A phenylalanine on a short strand near the N terminus marks the site examined here, beside helices bearing both hydrophobic and charged side chains. It belongs to a bacterial plasmid stabilization system protein, the target of a 117-residue nanobody. All structures and effects below were computed, with no assay behind any of them.

Target sequence: MKTIFKKSFAGDLKKRKNDSDFTQRVKEVIQEVEKAENILDITDLKKLTNENIYYRIRTGNFRIGIKIVSVESETAVVFVRALHRKDIYRKFP

Starting nanobody: QVQLQESGGGLVQPGGSLRLSCAASGFTVSESTMRWYRQAPGEEREFVAFIYPAIDSTNYADSVKGRFTISRDNGKNTLYLQMNSLKPEDTAVYFCVAQRLDGPSSWGQGTQVTVSS

A model of the two together, with the target as the first chain:
């Protein structure tokens, strides 16, 4: 699937640039999303309550907040946040 | 104005190497998702390589893994594709593509790569 990265996501990654476990897990999630042909094929995906277009992906103690959009008649995944599980529901969407 | 200019294509023998460049203006490569696509005559565009610069996350089409390397030079605002062990099936027009958050993808004009005996 097509991927788009918000500045907020890049900022979250920058804050944890020295955390190799976090960085490796994020790389793996991005690779899975790039290769997936359908959103339903993504591992540990959950639709957020009260949000029709917002999802989170679980990876270890971290959560990747994403948004599904249509760009040029194609489905795209927007990476919005990459946070510790304790912070995701307070700060995302 | 966003512009992408590919260069470095040409004619090469099987097993040879080429390095493609994509010079960008009007936006920053280090903050953008960058891709290479290719298109052979009579075929649809094919994904080749992807880079997300914030964490150097890369991905490759299975047909090019281990032979092609995507990279960037932030000082020159330039994306690269190093192509090694080239095969006749790599013959195509290669496109540099930038995905920006606020609009459609921007495409370069393409550079021809021909791998032939």
């Amino acid at each position: 699937m097509k991927t788009i990265f918000k500045k907020s996501f890049a900022g979250d990654l920058k804050k944890r640039k020295n955390d190799s476990d976090f960085t490796q897990r994020v790389k793996e999630v991005i690779q899975e999303v790039e290769k997936a042909e359908n959103i339903l094929d993504i591992t540990d995906l959950k639709k957020l309550t009260n949000e029709n277009i917002y999802y989170r992906i679980r990876t270890g103690n971290f959560r990747i907040g994403i948004k599904i959009v249509s760009v040029e008649s194609e489905t795209a995944v927007v990476f919005v946040r990459a946070l510790h599980r304790k912070d995701i529901y307070r700060k995302f969407p | 104005q966003v512009q992408l200019q590919e260069s470095g294509g040409g004619l090469v023998q099987p097993g040879g190497s080429l390095r493609l460049s994509c010079a960008a203006s009007g936006f920053t490569v280090s903050e953008s998702t960058m891709r290479w696509y290719r298109q052979a005559p009579g075929e649809e565009r094919e994904f080749v390589a992807f880079i997300y610069p914030a964490i150097d996350s890369t991905n490759y089409a299975d047909s090019v893994k281990g032979r092609f390397t995507i990279s960037r030079d932030n000082g020159k605002n330039t994306l690269y594709l190093q192509m090694n062990s080239l095969k006749p099936e790599d013959t195509a027009v290669y496109f540099c593509v930038a995905q920006r958050l606020d609009g459609p993808s921007s495409w370069g004009q393409g550079t021809q790569v021909t791998v032939s005996s």

Residues are numbered sequentially along each chain, without an antibody numbering scheme. Each variant was built from and compared with the best design so far, called the reference.

## Variant 1: positions 50 and 104

For Phe50Gln with Pro104Thr, the predicted binding outlook was negative, and the starting design remained the reference. The binder's Phe50, in CDR2, had lain against target Phe5, Ile30 and Glu34, while Pro104 in CDR3 touched target Glu72. The variant could not be placed reliably on the target. A polar amide is probably a poor substitute for a ring on this largely hydrophobic surface, although either edit could have been responsible.

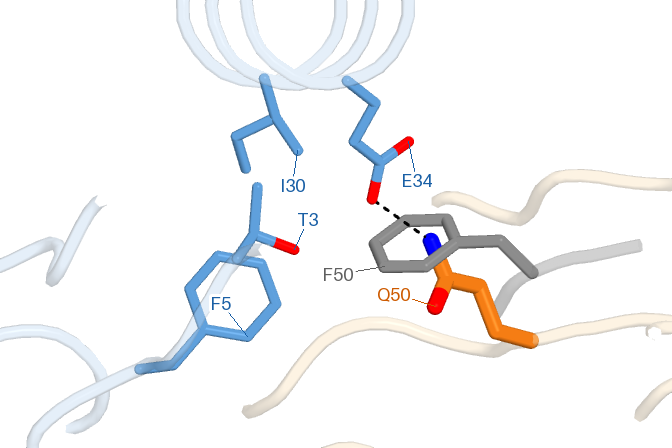
Phe50Gln near target Phe5, Ile30 and Glu34, with the old side chain gray, the new one orange and target residues blue. The close-ups each come from a single predicted structure, whose polar contacts are dashed; the text goes by what most predictions agree on, which may be fewer bonds.

## Variant 2: positions 50, 99 and 104

Phe50Lys, Gln99Val and Pro104Arg likely made the nanobody a looser binder than the reference, which was kept. No dependable complex emerged. Lysine brought a charge to the position facing target Phe5 and Ile30, and valine shortened a CDR3 side chain that had reached target Lys2 and Ile4. Arg104 might have paired with target Glu72, but no net benefit appeared.

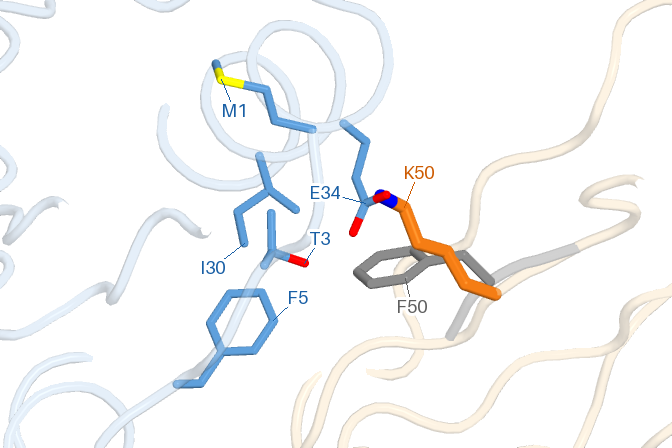
Phe50Lys, laid onto the reference pose, near target Phe5, Ile30 and Glu34.

## Variant 3: positions 35, 50 and 59

With Arg35Ala, Phe50Asp and Asn59Leu, predicted binding deteriorated, and the edits were dropped. The binder's Arg35, in CDR1, had hydrogen-bonded to target Thr3, including its backbone, and formed a salt bridge with target Glu34. Alanine can do neither, and Asp50 would bring a like charge toward that glutamate. Asn59 had rested on target Lys35. The new pose was uncertain, leaving each edit's share unknown.

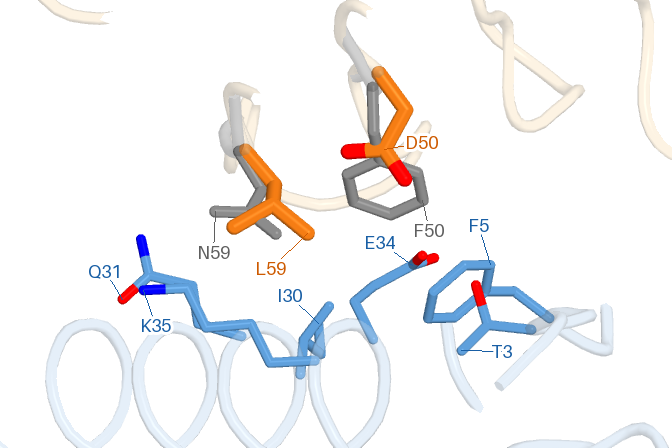
Phe50Asp and Asn59Leu, laid onto the reference pose, near target Phe5, Ile30, Glu34 and Lys35.

## Variant 4: positions 35, 52 and 101

The predicted outlook for Arg35Lys, Tyr52Arg and Leu101Ala was strongly negative, so the reference stood. The binder's Tyr52 had packed against target Phe5 and Phe9, and its Leu101 against target Ile4 and Lys6. No trustworthy pose was found. Plausibly, a charge suited the aromatic patch poorly, alanine left a gap, and lysine could not reproduce arginine's spread of hydrogen bonds.

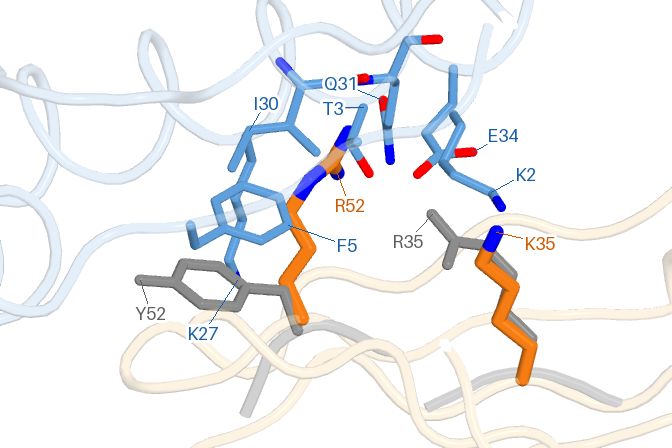
Tyr52Arg and Arg35Lys, laid onto the reference pose, near target Thr3, Phe5, Ile30 and Glu34.

## Variant 5: positions 33 and 54

Thr33Ile with Ala54Val likely gave a looser binder and was set aside. The binder's Thr33 had touched target Phe5, whereas Ala54 had no lasting contact. Both edits added bulk and may have crowded the interface, but the modelled complex was too uncertain to tell.

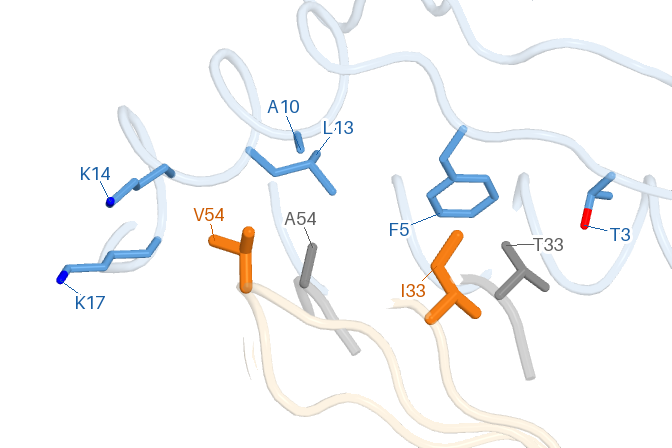
Thr33Ile and Ala54Val near target Phe5, Ala10, Leu13 and Lys14.

## Variant 6: position 59

Under Asn59Lys alone, computed binding declined, and asparagine was retained. This CDR2 residue had packed against target Lys35, which already lay near the binder's framework Lys65. Another positive charge there probably added repulsion, though no reliable pose was available to confirm it.

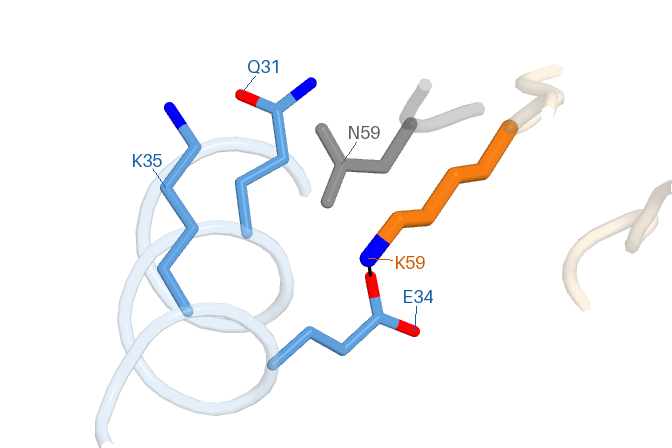
Asn59Lys near target Gln31, Glu34 and Lys35.

## Variant 7: positions 35 and 101

Arg35Leu with Leu101Ser had a strongly unfavorable predicted outlook, and neither was kept. The binder lost the charged group that had engaged target Thr3 and Glu34, together with the hydrophobic side chain that had covered target Ile4. Each replacement seemed mismatched to its surroundings, and the binding position became unclear.

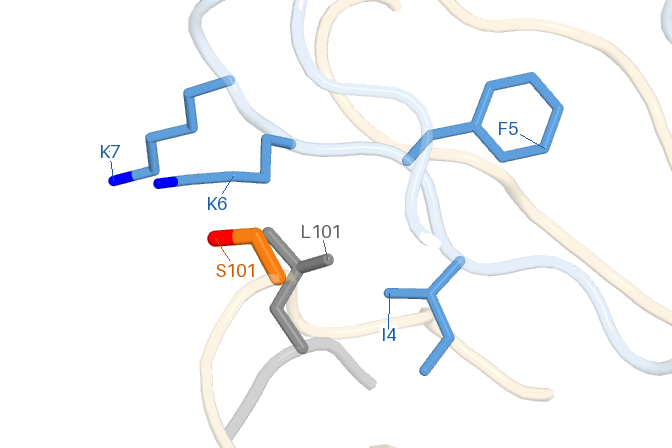
Leu101Ser near target Ile4, Phe5, Lys6 and Lys7.

## Variant 8: position 52

Tyr52Leu likely loosened binding, leaving the reference unchanged. The binder's ring had met target Phe5 and Phe9; with leucine, no convincing complex formed in the prediction. Hydrophobicity alone was apparently insufficient, perhaps because a branched chain cannot match the reach and flat face of a ring.

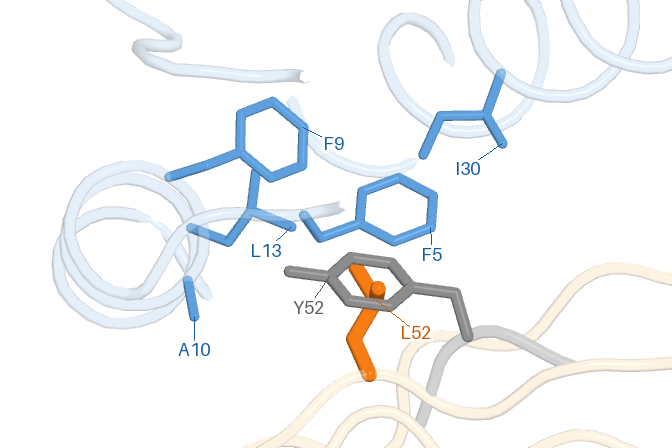
Tyr52Leu near target Phe5, Phe9, Leu13 and Ile30.

## Variant 9: position 53

With Pro53Val, predicted binding improved, and this variant became the reference. Neither proline nor valine held a steady contact with the target, although the binder's Gln99 gained a hydrogen bond to target Lys2. Removing proline's backbone constraint may have let CDR2 settle differently, but the local contacts did not explain the gain.

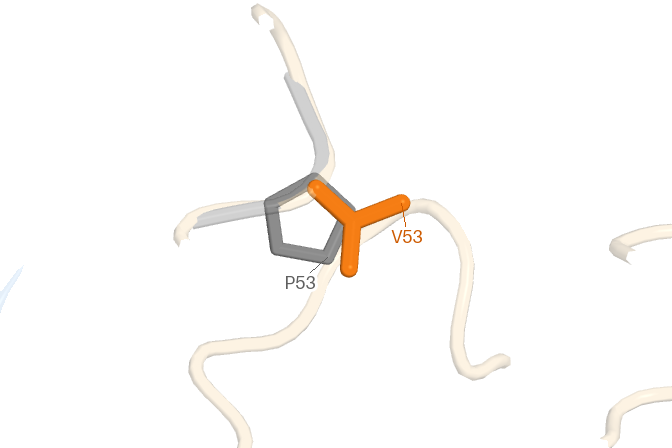
Pro53Val, with no target residue close enough to be drawn.

## Variant 10: positions 50 and 101

For Phe50Leu with Leu101Tyr, the predicted outlook was sharply negative, and both were discarded. One edit removed the binder's ring from target Phe5, Ile30 and Glu34. The other put a larger ring where leucine had fitted against target Ile4 and Val78. The pose became unreliable, possibly from too little bulk at one position and too much at the other.

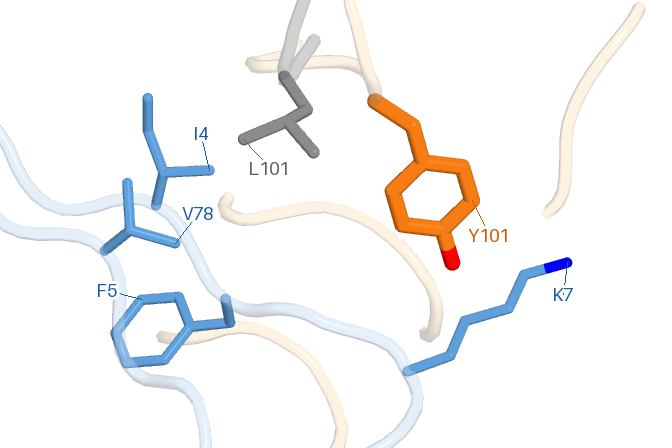
Leu101Tyr, laid onto the reference pose, near target Ile4, Phe5, Lys7 and Val78.

## Variant 11: position 102

Asp102Glu likely made the binder neither tighter nor looser, so aspartate stayed. Neither side chain engaged the target steadily at this stage. Lengthening a free CDR3 residue while preserving its charge would be expected to matter little.

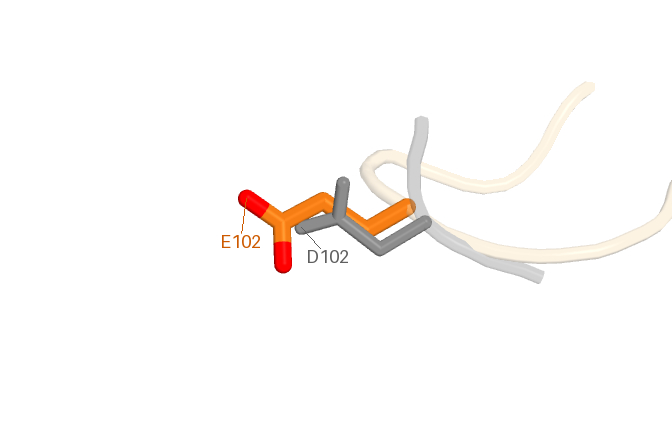
Asp102Glu, with no target residue near enough to be drawn.

## Variant 12: positions 55 and 103

With Ile55Phe and Gly103Asp, predicted binding fell steeply, and the reference was kept. The binder's Ile55 had nestled against target Leu13, Thr23 and Lys27, with a backbone hydrogen bond to Lys27. Its Gly103 had only grazed target Val71 and Glu72. The ring may have been too large, or the aspartate repelled by Glu72; the unresolved pose could not distinguish these causes.

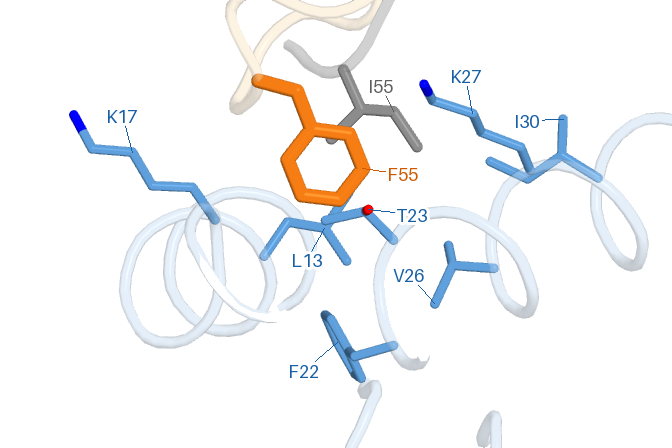
Ile55Phe near target Leu13, Thr23, Val26, Lys27 and Ile30.

## Variant 13: positions 52 and 57

Tyr52Phe with Ser57Ala had a strongly positive predicted outlook and became the reference. Each edit removed a hydroxyl while preserving contacts: binder residue 52 still met target Phe5, Phe9, Leu13 and Ile30, and residue 57 still met Ile30. Burying a hydroxyl without a partner costs energy, so the pair probably suited this hydrophobic patch better.

Elsewhere, the binder's Ile55 gained packing on target Ile30, Leu101 reached target Phe5, and Asn59 hydrogen-bonded to the backbone of target Glu34. Ile55 lost its hydrogen bond to target Lys27, and Gln99 let go of target Lys2.

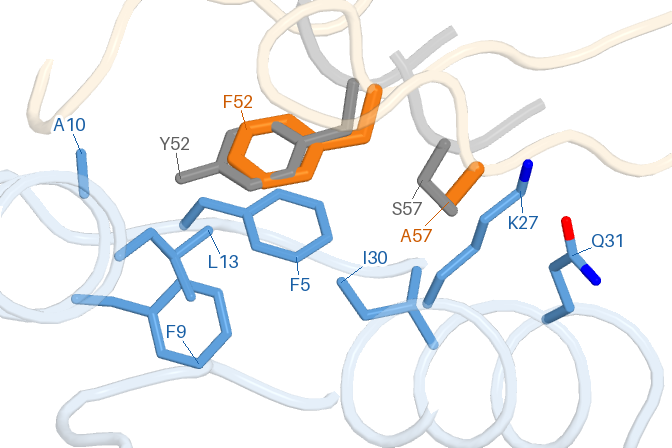
Tyr52Phe and Ser57Ala near target Phe5, Phe9, Leu13 and Ile30.

## Variant 14: position 52

Phe52Tyr likely made the nanobody a looser binder, and phenylalanine was retained. Tyrosine still touched target Phe5, Phe9 and Ile30 but lost Leu13. The binder's Ile55, Leu101 and Asp102 also lost contact with target Ile30, Ala10 and Lys6, respectively. Because Ala57 stayed in place, this reversal isolated the hydroxyl at position 52 as unfavorable, probably because it disturbed close hydrophobic packing.

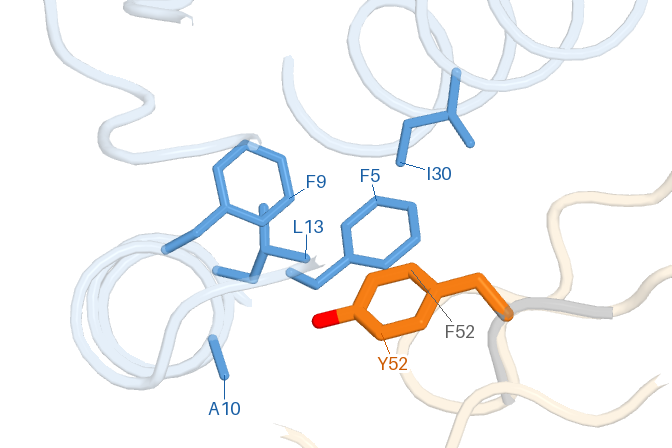
Phe52Tyr near target Phe5, Phe9, Ala10, Leu13 and Ile30.

## Variant 15: positions 29, 33 and 34

With Val29Ile, Thr33Ser and Met34Phe, computed binding improved, and all three passed into a new reference. The binder's Thr33 had by now only brushed target Phe5, whereas the smaller serine packed against it. Binder residues 29 and 34 made no steady target contact before or after, but its Glu31 gained a salt bridge to target Lys14. CDR1 may have seated more closely, although no single edit could be credited.

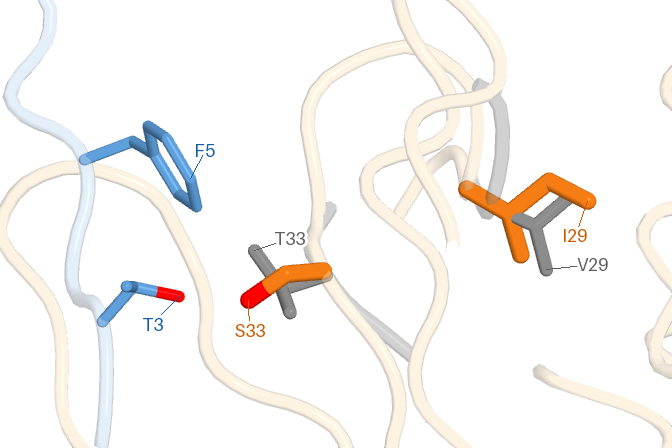
Thr33Ser and Val29Ile, with target Thr3 and Phe5.

## Variant 16: positions 33, 52 and 57

The predicted outlook for Ser33Met, Phe52Ile and Ala57Gln was strongly negative, and none was adopted. Long side chains replaced the binder's small ones against target Phe5 and Ile30, while isoleucine removed the ring lying between those residues and target Phe9 and Leu13. No credible pose remained, consistent with crowding and lost aromatic packing.

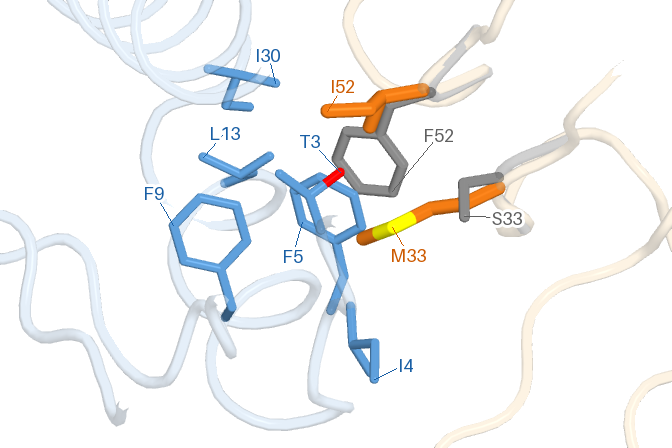
Phe52Ile and Ser33Met, laid onto the reference pose, near target Phe5, Phe9, Leu13 and Ile30.

## Variant 17: positions 35, 52 and 58

Arg35Lys, Phe52Tyr and Thr58Pro likely produced a much looser binder, without a dependable pose, and the reference stood. Besides restoring the unfavorable hydroxyl, they replaced the arginine that engaged target Lys2, Thr3 and Glu34. The binder's Thr58 had made a backbone hydrogen bond to target Gln31, which proline, with its rigid ring and no amide hydrogen, may have disrupted.

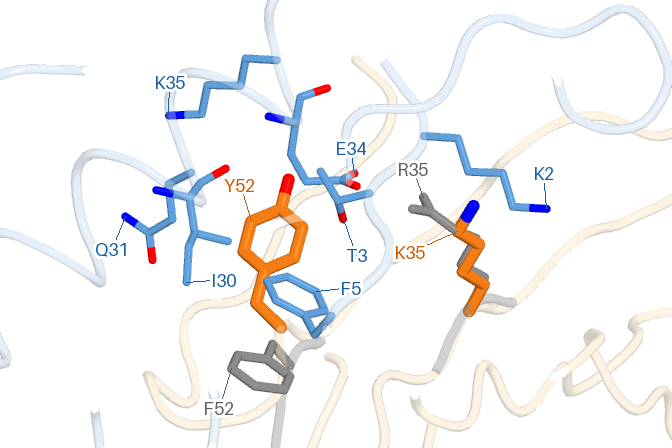
Phe52Tyr and Arg35Lys, laid onto the reference pose, near target Thr3, Phe5, Ile30 and Glu34.

## Variant 18: position 102

Under Asp102Lys, predicted binding deteriorated greatly, and aspartate was kept. Unlike in variant 11, the binder's Asp102 now packed on target Lys6 and Lys7, forming a salt bridge with Lys6 and a hydrogen bond to the Lys7 backbone. Lysine held none of these contacts, probably because like charges repelled. The binder's Asn59 also lost its hydrogen bond to target Glu34, while Glu31 gained contact with target Ala10.

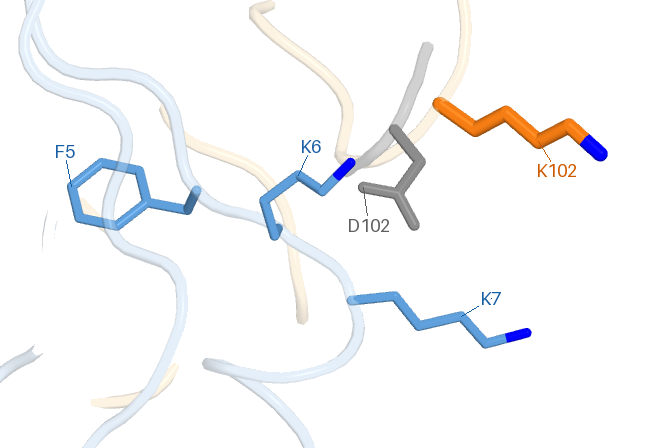
Asp102Lys near target Phe5, Lys6 and Lys7.

## Variant 19: positions 50, 101 and 102

Phe50Tyr, Leu101Tyr and Asp102Trp had a strongly negative predicted outlook and were not carried forward. The binder's Tyr50 kept target Ile30 and Glu34 and hydrogen-bonded to Thr3, but left Phe5. Tyr101 kept target Phe5 and Lys6 but lost Lys7 and Ala10, and Trp102 found no steady partner.

The binder's Arg35 exchanged its hydrogen bond to target Thr3 for one to the Met1 backbone, and its Phe52 lost target Phe9. New hydrogen bonds to target Lys27 and Gln31 apparently could not offset the disturbed packing and missing salt bridge.

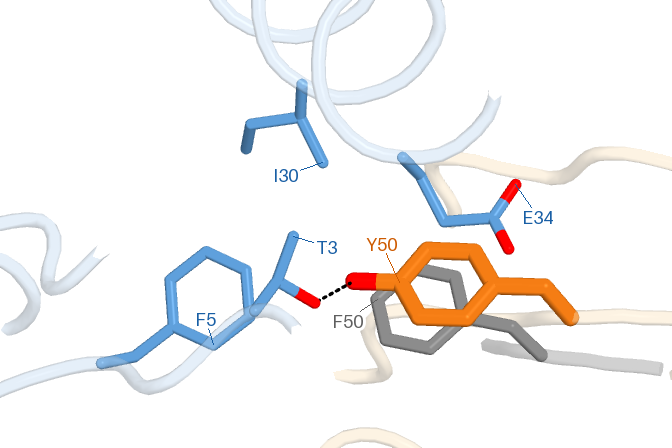
Phe50Tyr near target Thr3, Phe5, Ile30 and Glu34.

## What the target favors

The best design was variant 15, carrying Val29Ile, Thr33Ser, Met34Phe, Tyr52Phe, Pro53Val and Ser57Ala. Its interface was modelled confidently, and it was predicted to bind far better than the starting nanobody.

Final sequence: QVQLQESGGGLVQPGGSLRLSCAASGFTISESSFRWYRQAPGEEREFVAFIFVAIDATNYADSVKGRFTISRDNGKNTLYLQMNSLKPEDTAVYFCVAQRLDGPSSWGQGTQVTVSS

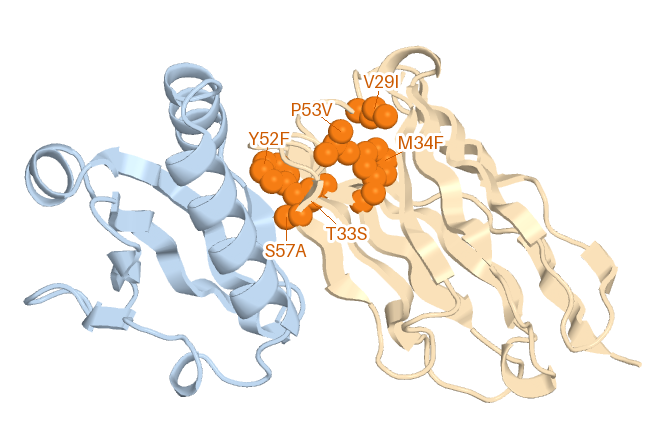
The final complex, with the target pale blue, the binder pale orange and side chains that differ from the start shown as orange spheres.

The predictions favored a closely fitted hydrophobic center over target Phe5, Phe9, Leu13 and Ile30. The clearest preference was for phenylalanine at binder position 52, where even an added hydroxyl was unfavorable. Phe50, Ile55 and Leu101 completed this packing, with small side chains at 33 and 57, although the evidence for these came from combined edits.

Around that center, the predictions favored complementary charge. The binder's Asp102 paired with target Lys6, its Glu31 with target Lys14, and its Arg35 with target Glu34 and Thr3. Binder Thr58 and Asn59 added hydrogen bonds along the helix bearing target Gln31 and Glu34. The changes to avoid, by these predictions, were lysine at 59 or 102 and loss of the ring at 52. On weaker evidence, they also included replacing Arg35, Phe50 or Leu101 and adding bulk at 33, 55 or 57.